The starting design was a helical minibinder of 63 residues, set against a copper-binding protein from Gammaproteobacteria. All structures and binding effects described here, however plausible, were computed rather than measured.

Target sequence: MKKNFKIFSITLLVFLATFQAKAHHGYPQYNLGGEGMALHGKIVTYRISNPHSYMTLIVVDDAGEEEVWAIETTDTARGMRTKGFTPTTLQAGDEVTMMVAPALNGDRTAVFRSVELADGTILPASGQ

Starting binder: MPIDPSEVKTYDDMIRLAEQHDPALADYIKKGDPNDPEKVDDAAWDLVENYGLPEEAKERLSQ

Predicted starting complex, target first:
């Protein structure tokens, strides 16, 4: 969109927007600025890896339908380990509450924020 | 040429093993620093966990 003078006459706003784009981490498909959402479900897969880690979760909606959610992390494997995650922190069948930043387009994909384990442990620990 | 996980001895060998299985991991390792023990350990850890690198090889590489 090459909008002429209107876009140009808001030069400060365009300038600020371009600065924001340069500062982003490259996850524009996700609602990273929102409050996030809670997924209550069972772990299906959990893989600590580089450059990012992955999890899948089965969530049962109010109608009783199973929804498969694909979750990725923004951290490297080392970052995840620093936050207290080991390869066995989550296992298939574990019931968890996971806080995520969901995809903007409505797909069942999201960026990982935190997880509460069945014993009440929350990872990463506060402030991470 | 394919490399057997038991034959990995160098940082470049880690890249070759990763390229056989996981191009994103291979790219990550290529961008790392072979002289930084923490970066070497991070890459080797992933290969041990996911792609069959022996723990002994990780120990040697992490020197």
């Amino acid at each position: 969109m090459k909008k002429n003078f209107k876009i140009f006459s808001i030069t400060l706003l365009v300038f600020l927007a371009t600065f924001q784009a340069k500062a982003h981490h490259g996850y524009p498909q996700y609602n990273l600025g929102g409050e996030g959402m809670a997924l209550h479900g069972k772990i299906v897969t959990y893989r600590i890896s580089n450059p990012h880690s992955y999890m899948t979760l089965i969530v049962v909606d109010d109608a009783g339908e199973e929804e498969v959610w694909a979750i990725e992390t923004t951290d490297t494997a080392r970052g995840m380990r620093t936050k207290g995650f080991t390869p066995t922190t989550l296992q298939a069948g574990d019931e968890v509450t996971m806080m995520v930043a969901p995809a903007l387009n409505g797909d069942r994909t999201a960026v990982f924020r935190s997880v509460e384990l069945a014993d009440g442990t929350i990872l990463p620990a506060s402030g991470q | 040429m394919p490399i057997d996980p038991s034959e990995v001895k160098t940082y470049d060998d880690m890249i070759r093993l990763a390229e056989q299985h996981d191009p994103a991991l291979a790219d990550y390792i290529k961008k790392g620093d072979p002289n930084d023990p923490e970066k070497v350990d991070d890459a080797a850890w992933d290969l041990v966990e996911n792609y069959g690198l022996p723990e002994e090889a990780k120990e040697r590489l992490s020197q």

Binder helix 3 supplied most of the interface. Its W45 lay against target I48, A77, R81 and P87, and its D42, D46 and N50 hydrogen-bonded to the target loop spanning I48 to P51. From helix 2, Y28 covered target N50, P51 and T76, while binder D22 and Y51 held target R47. Both chains had an asparagine at position 50.

## Trial 1: R60A

R60A ranked worse than the starting design, which remained the parent, the best design so far. Binder R60, in helix 4, had no stable contact with the target, yet the variant could not be placed with confidence. The contacts do not explain the loss.

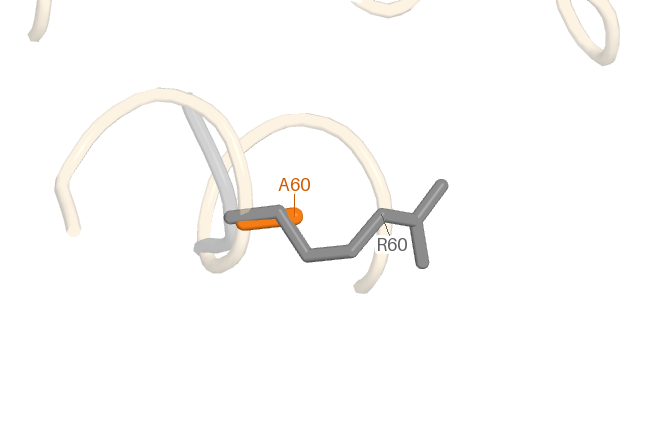
R60A overlaid on the parent's pose, with the old side chain gray and the new one orange; target residues, blue in other close-ups, are too distant to appear. In every panel, a dashed line is a polar contact in that particular model; the text follows the consensus of the predictions, so the two can differ.

## Trial 2: K39H

K39H was expected to enhance affinity greatly and became the parent. The helix 3 lysine had made no lasting target contact, and the histidine only grazed target R78. Removing a positive charge near that arginine may have eased repulsion, since so light a touch hardly explains the gain.

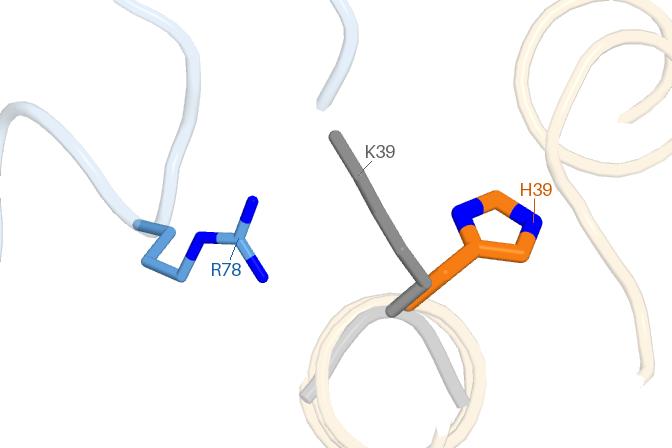
K39H beside target R78.

## Trial 3: D42I/W45Y/N50Y

With D42I/W45Y/N50Y, the modelled interface deteriorated sharply. In the parent, D42 hydrogen-bonded to target N50, binder N50 bonded to the backbone of target I48, and W45 covered a largely nonpolar patch. The variant had no reliable pose. Lost hydrogen bonds and a smaller ring could both have contributed, but their effects could not be separated.

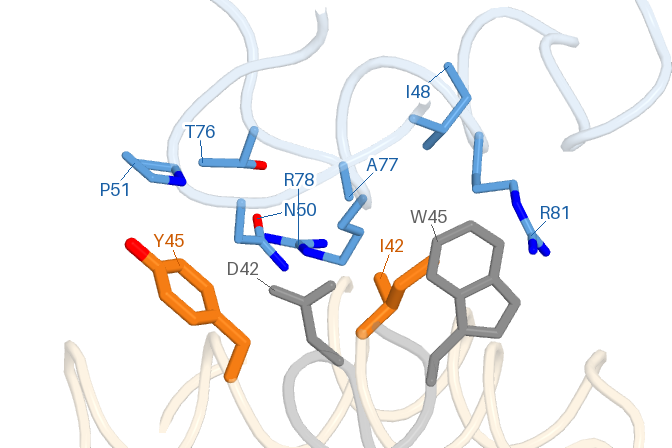
D42I and W45Y among target residues including I48, N50, A77 and R81.

## Trial 4: L25N/Y51H

L25N/Y51H ranked far worse. Binder L25 had brushed target N50 and P51, and Y51 had hydrogen-bonded to target R47; the variant's placement was uncertain. Histidine may have fallen short of the arginine, or a polar residue at 25 may have unsettled helix 2.

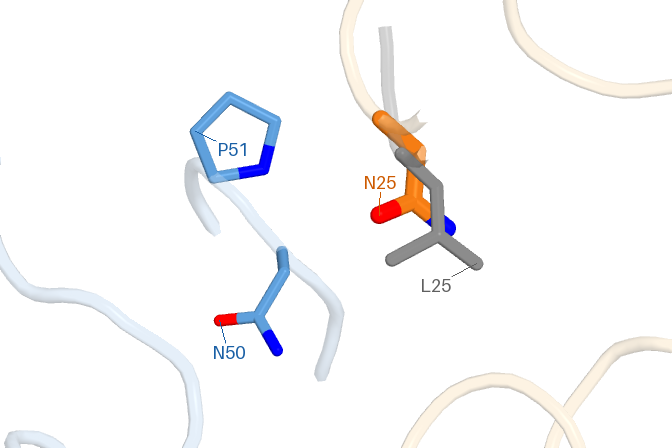
L25N near target N50 and P51.

## Trial 5: Y28F

The modelled interface improved with Y28F, and the edit was carried forward. Phenylalanine kept the tyrosine's packing against target N50, P51 and T76, suggesting that this surface needed the ring but not its hydroxyl. Elsewhere, binder E38 came to rest against target R78, and D42 gained a backbone hydrogen bond to target N50, perhaps through a small reseating.

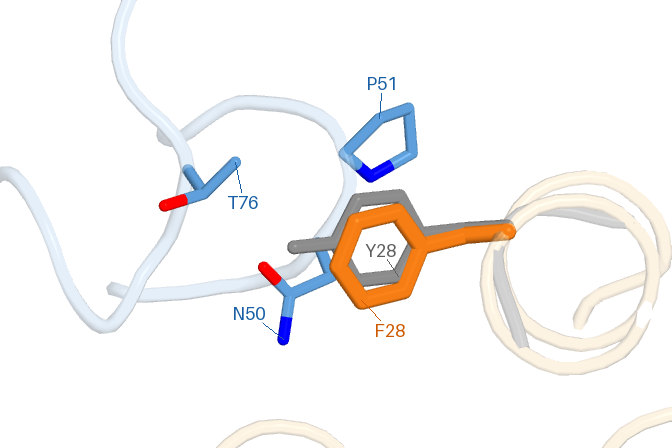
Y28F against target N50, P51 and T76, with the old binder overlaid on the new pose.

## Trial 6: L25M

L25M was expected to reduce affinity substantially. Both side chains leaned on target N50, so the contacts offer no explanation. Possibly the branched leucine supported helix 2 better than the more flexible methionine.

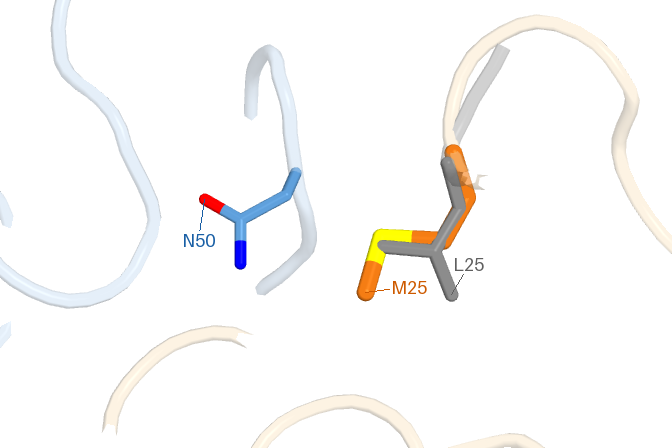
L25M next to target N50.

## Trial 7: D42G/N50H

D42G/N50H ranked far worse than the parent. Binder D42 had hydrogen-bonded to target N50 and the backbone of R78, while binder N50 had touched target R47 and bonded to the backbone of I48. No dependable pose emerged afterwards. Glycine removes the carboxylate and tends to weaken helices, though the histidine may also have been costly.

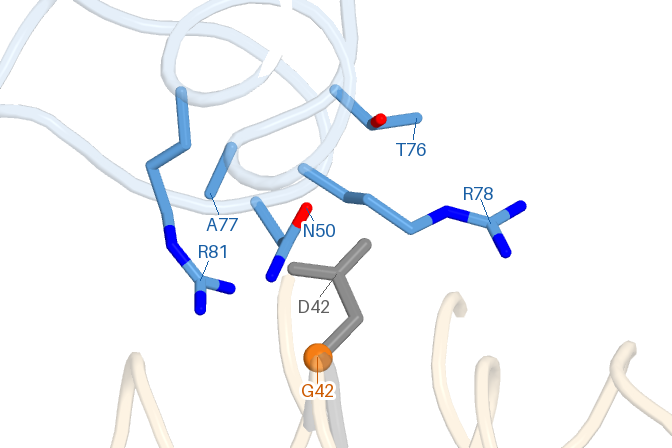
D42G overlaid on the parent's pose, with target N50, T76, A77, R78 and R81.

## Trial 8: E38D

E38D was expected to leave affinity about unchanged, and the parent stayed. The shorter acid preserved both the packing and the salt bridge with target R78. Binder D42 added a hydrogen bond to target T76, without evident benefit.

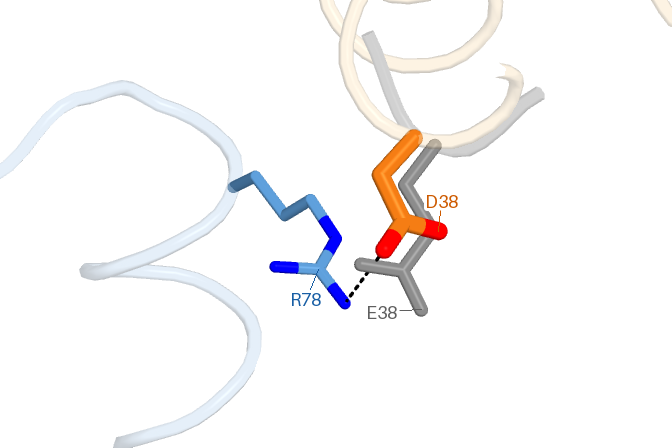
E38D beside target R78.

## Trial 9: F28L/E38Q/D46S

F28L/E38Q/D46S was expected to hurt badly. It removed the ring lying on target N50, P51 and T76, neutralized the partner of target R78, and shortened D46, which had bonded to both the side chain and backbone of target N50. The variant could not be reliably positioned, and any of these changes might have been responsible.

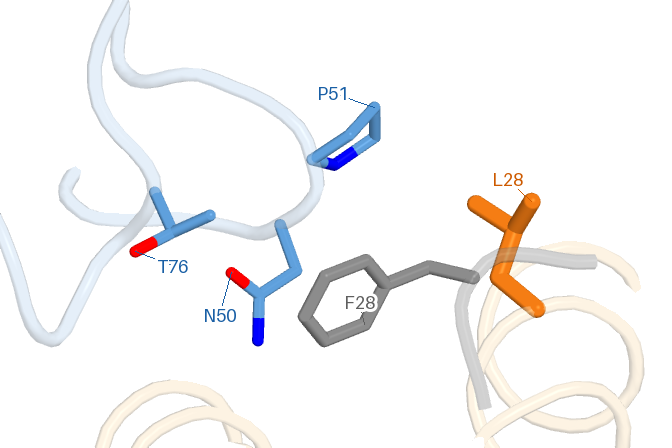
F28L with target N50, P51 and T76.

## Trial 10: E38Y

The modelled interface deteriorated markedly under E38Y. Glutamate had formed a salt bridge with target R78, whereas tyrosine left the pose in doubt. Since aspartate had been tolerated, the likely cause was lost charge, added bulk or both.

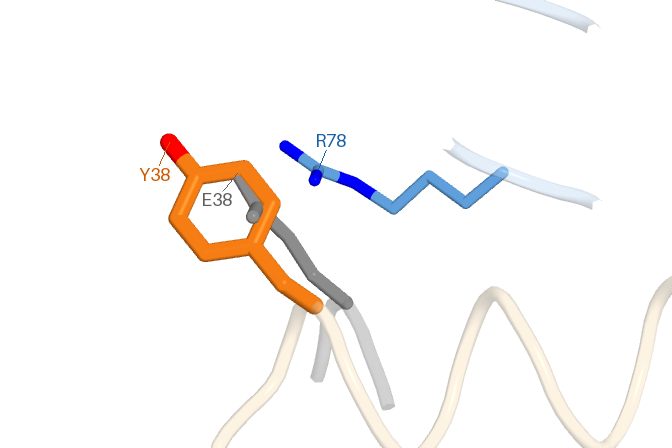
E38Y near target R78.

## Trial 11: D22S/L25I/E38Y

D22S/L25I/E38Y also ranked far worse. Binder S22 lost the salt bridge to target R47, I25 only skimmed target N50, and Y38 lay against target R78 without pairing charges. New packing of binder D46 against target N50 did not compensate. Losing two salt bridges plausibly mattered, although E38Y alone had already caused a large drop.

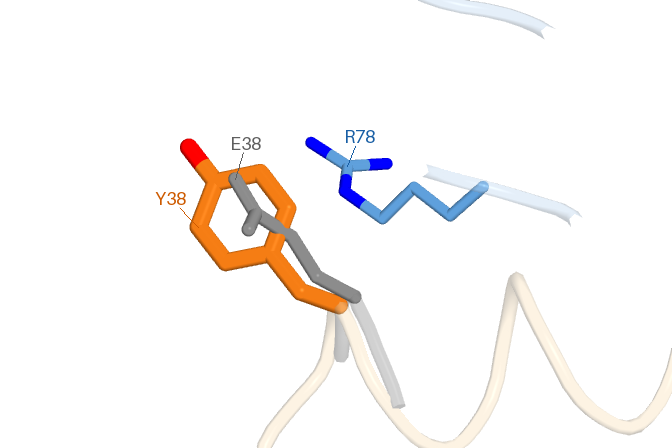
E38Y in the triple variant, with target R78.

## Trial 12: A24L/A43R/D46S

A24L/A43R/D46S was expected to reduce affinity severely. Binder A24 and A43 had lightly touched target P51 and N50, respectively, and D46 had gripped target S49 and N50. The variant found no convincing pose. Larger residues may have crowded the loop, or serine may have failed to replace the aspartate's hydrogen bonds.

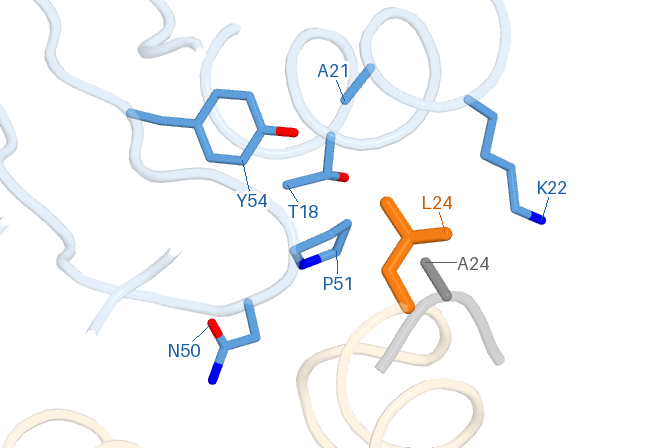
A24L with target T18, A21, K22, N50, P51 and Y54.

## Trial 13: E49K

E49K ranked worse. Lysine rested against target P87 as glutamate had, and binder D42 even gained a salt bridge to target R81. The contacts leave the decline unexplained, though a charge reversal may have suited this arginine-rich site poorly.

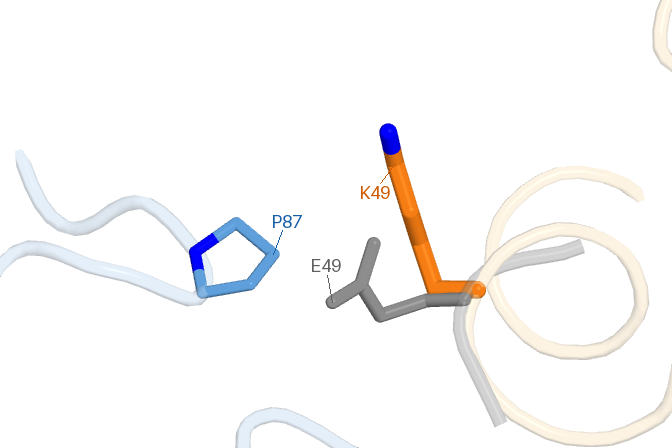
E49K against target P87.

## Trial 14: E38D/V48K

E38D/V48K was expected to help, and the pair was kept. As in trial 8, D38 retained its hold on target R78, and D42 gained a hydrogen bond to target T76. Because E38D alone had been neutral, the comparison points to V48K, at least alongside D38. Neither valine nor lysine at binder position 48 made a persistent target contact, so the mechanism was unclear.

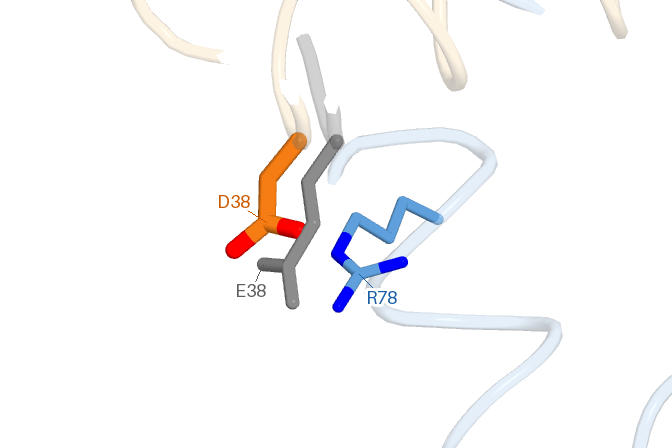
E38D in the double variant, beside target R78.

## Trial 15: D41E/K58Y/E59K

D41E/K58Y/E59K ranked better and became the parent. Binder D41 had formed a salt bridge with target R81 alone; the longer E41 reached both R78 and R81, and D42 also picked up a bridge to R81. Positions 58 and 59, in helix 4, had no settled target contact before or after. The glutamate's reach is a plausible explanation, but it was not tested separately.

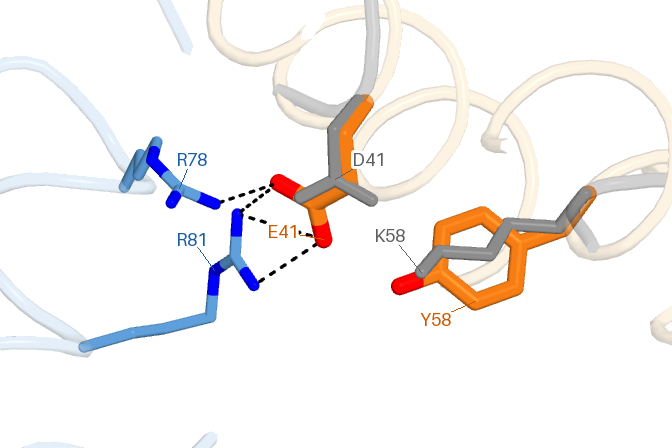
D41E and K58Y, with target R78 and R81.

## Trial 16: F28S/N50S

With F28S/N50S, the modelled interface deteriorated greatly. Binder F28 had covered target N50, P51 and T76, and binder N50 had bonded to the backbone of target I48. The variant's position was unresolved, perhaps because serine was too small for one or both jobs.

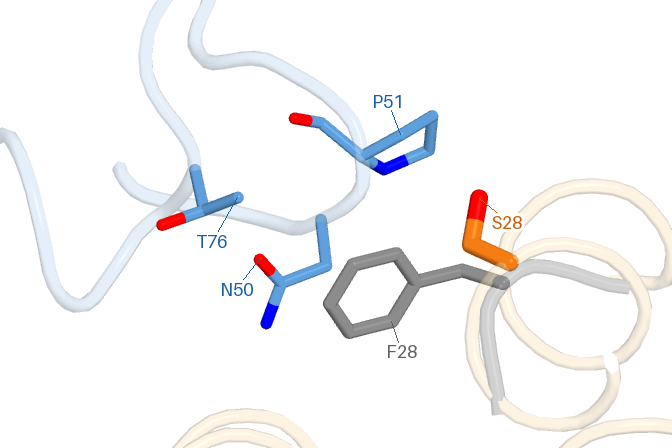
F28S overlaid on the parent's pose, with target N50, P51 and T76.

## The resulting design and what the target wants

The best design came from trial 15. It carried Y28F/E38D/K39H/D41E/V48K/K58Y/E59K, ranked far better than the start, and had a confidently predicted interface.

Final binder: MPIDPSEVKTYDDMIRLAEQHDPALADFIKKGDPNDPDHVEDAAWDLKENYGLPEEAYKRLSQ

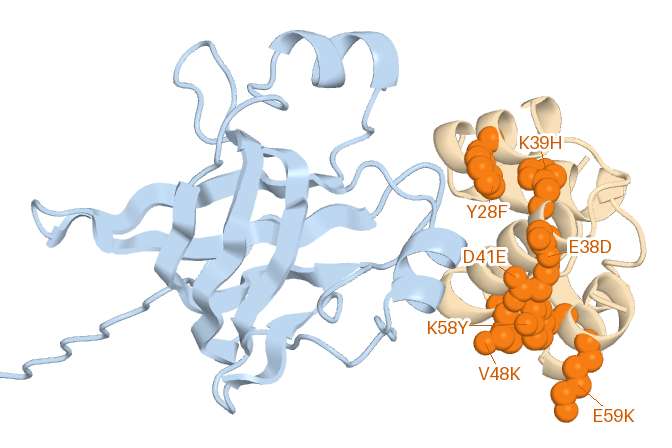
The whole final complex, with the target pale blue, the binder pale orange and side chains that differ from the start as orange spheres.

The predictions favor acids facing the target's arginines: binder D22 for R47, aspartate or glutamate at 38 for R78, and E41 and D42 for R78 and R81. Nearby, histidine is preferred to lysine at 39. They also favor keeping binder D42, D46 and N50 as hydrogen-bond partners for the target loop, and Y51 for target R47. Packing comes from phenylalanine at binder position 28 and tryptophan at 45, supported by leucine at 25. The case for positions 22, 41, 42, 45, 46, 50 and 51 rests on contacts and combined edits only.

The predictions argue against tyrosine at binder position 38, methionine at 25 and lysine at 49, and against combinations that shrink the aromatic rings or strip the loop's hydrogen-bond partners. Residues without steady target contacts deserve care too, since arginine was favored over alanine at 60, and lysine over valine at 48 when paired with D38.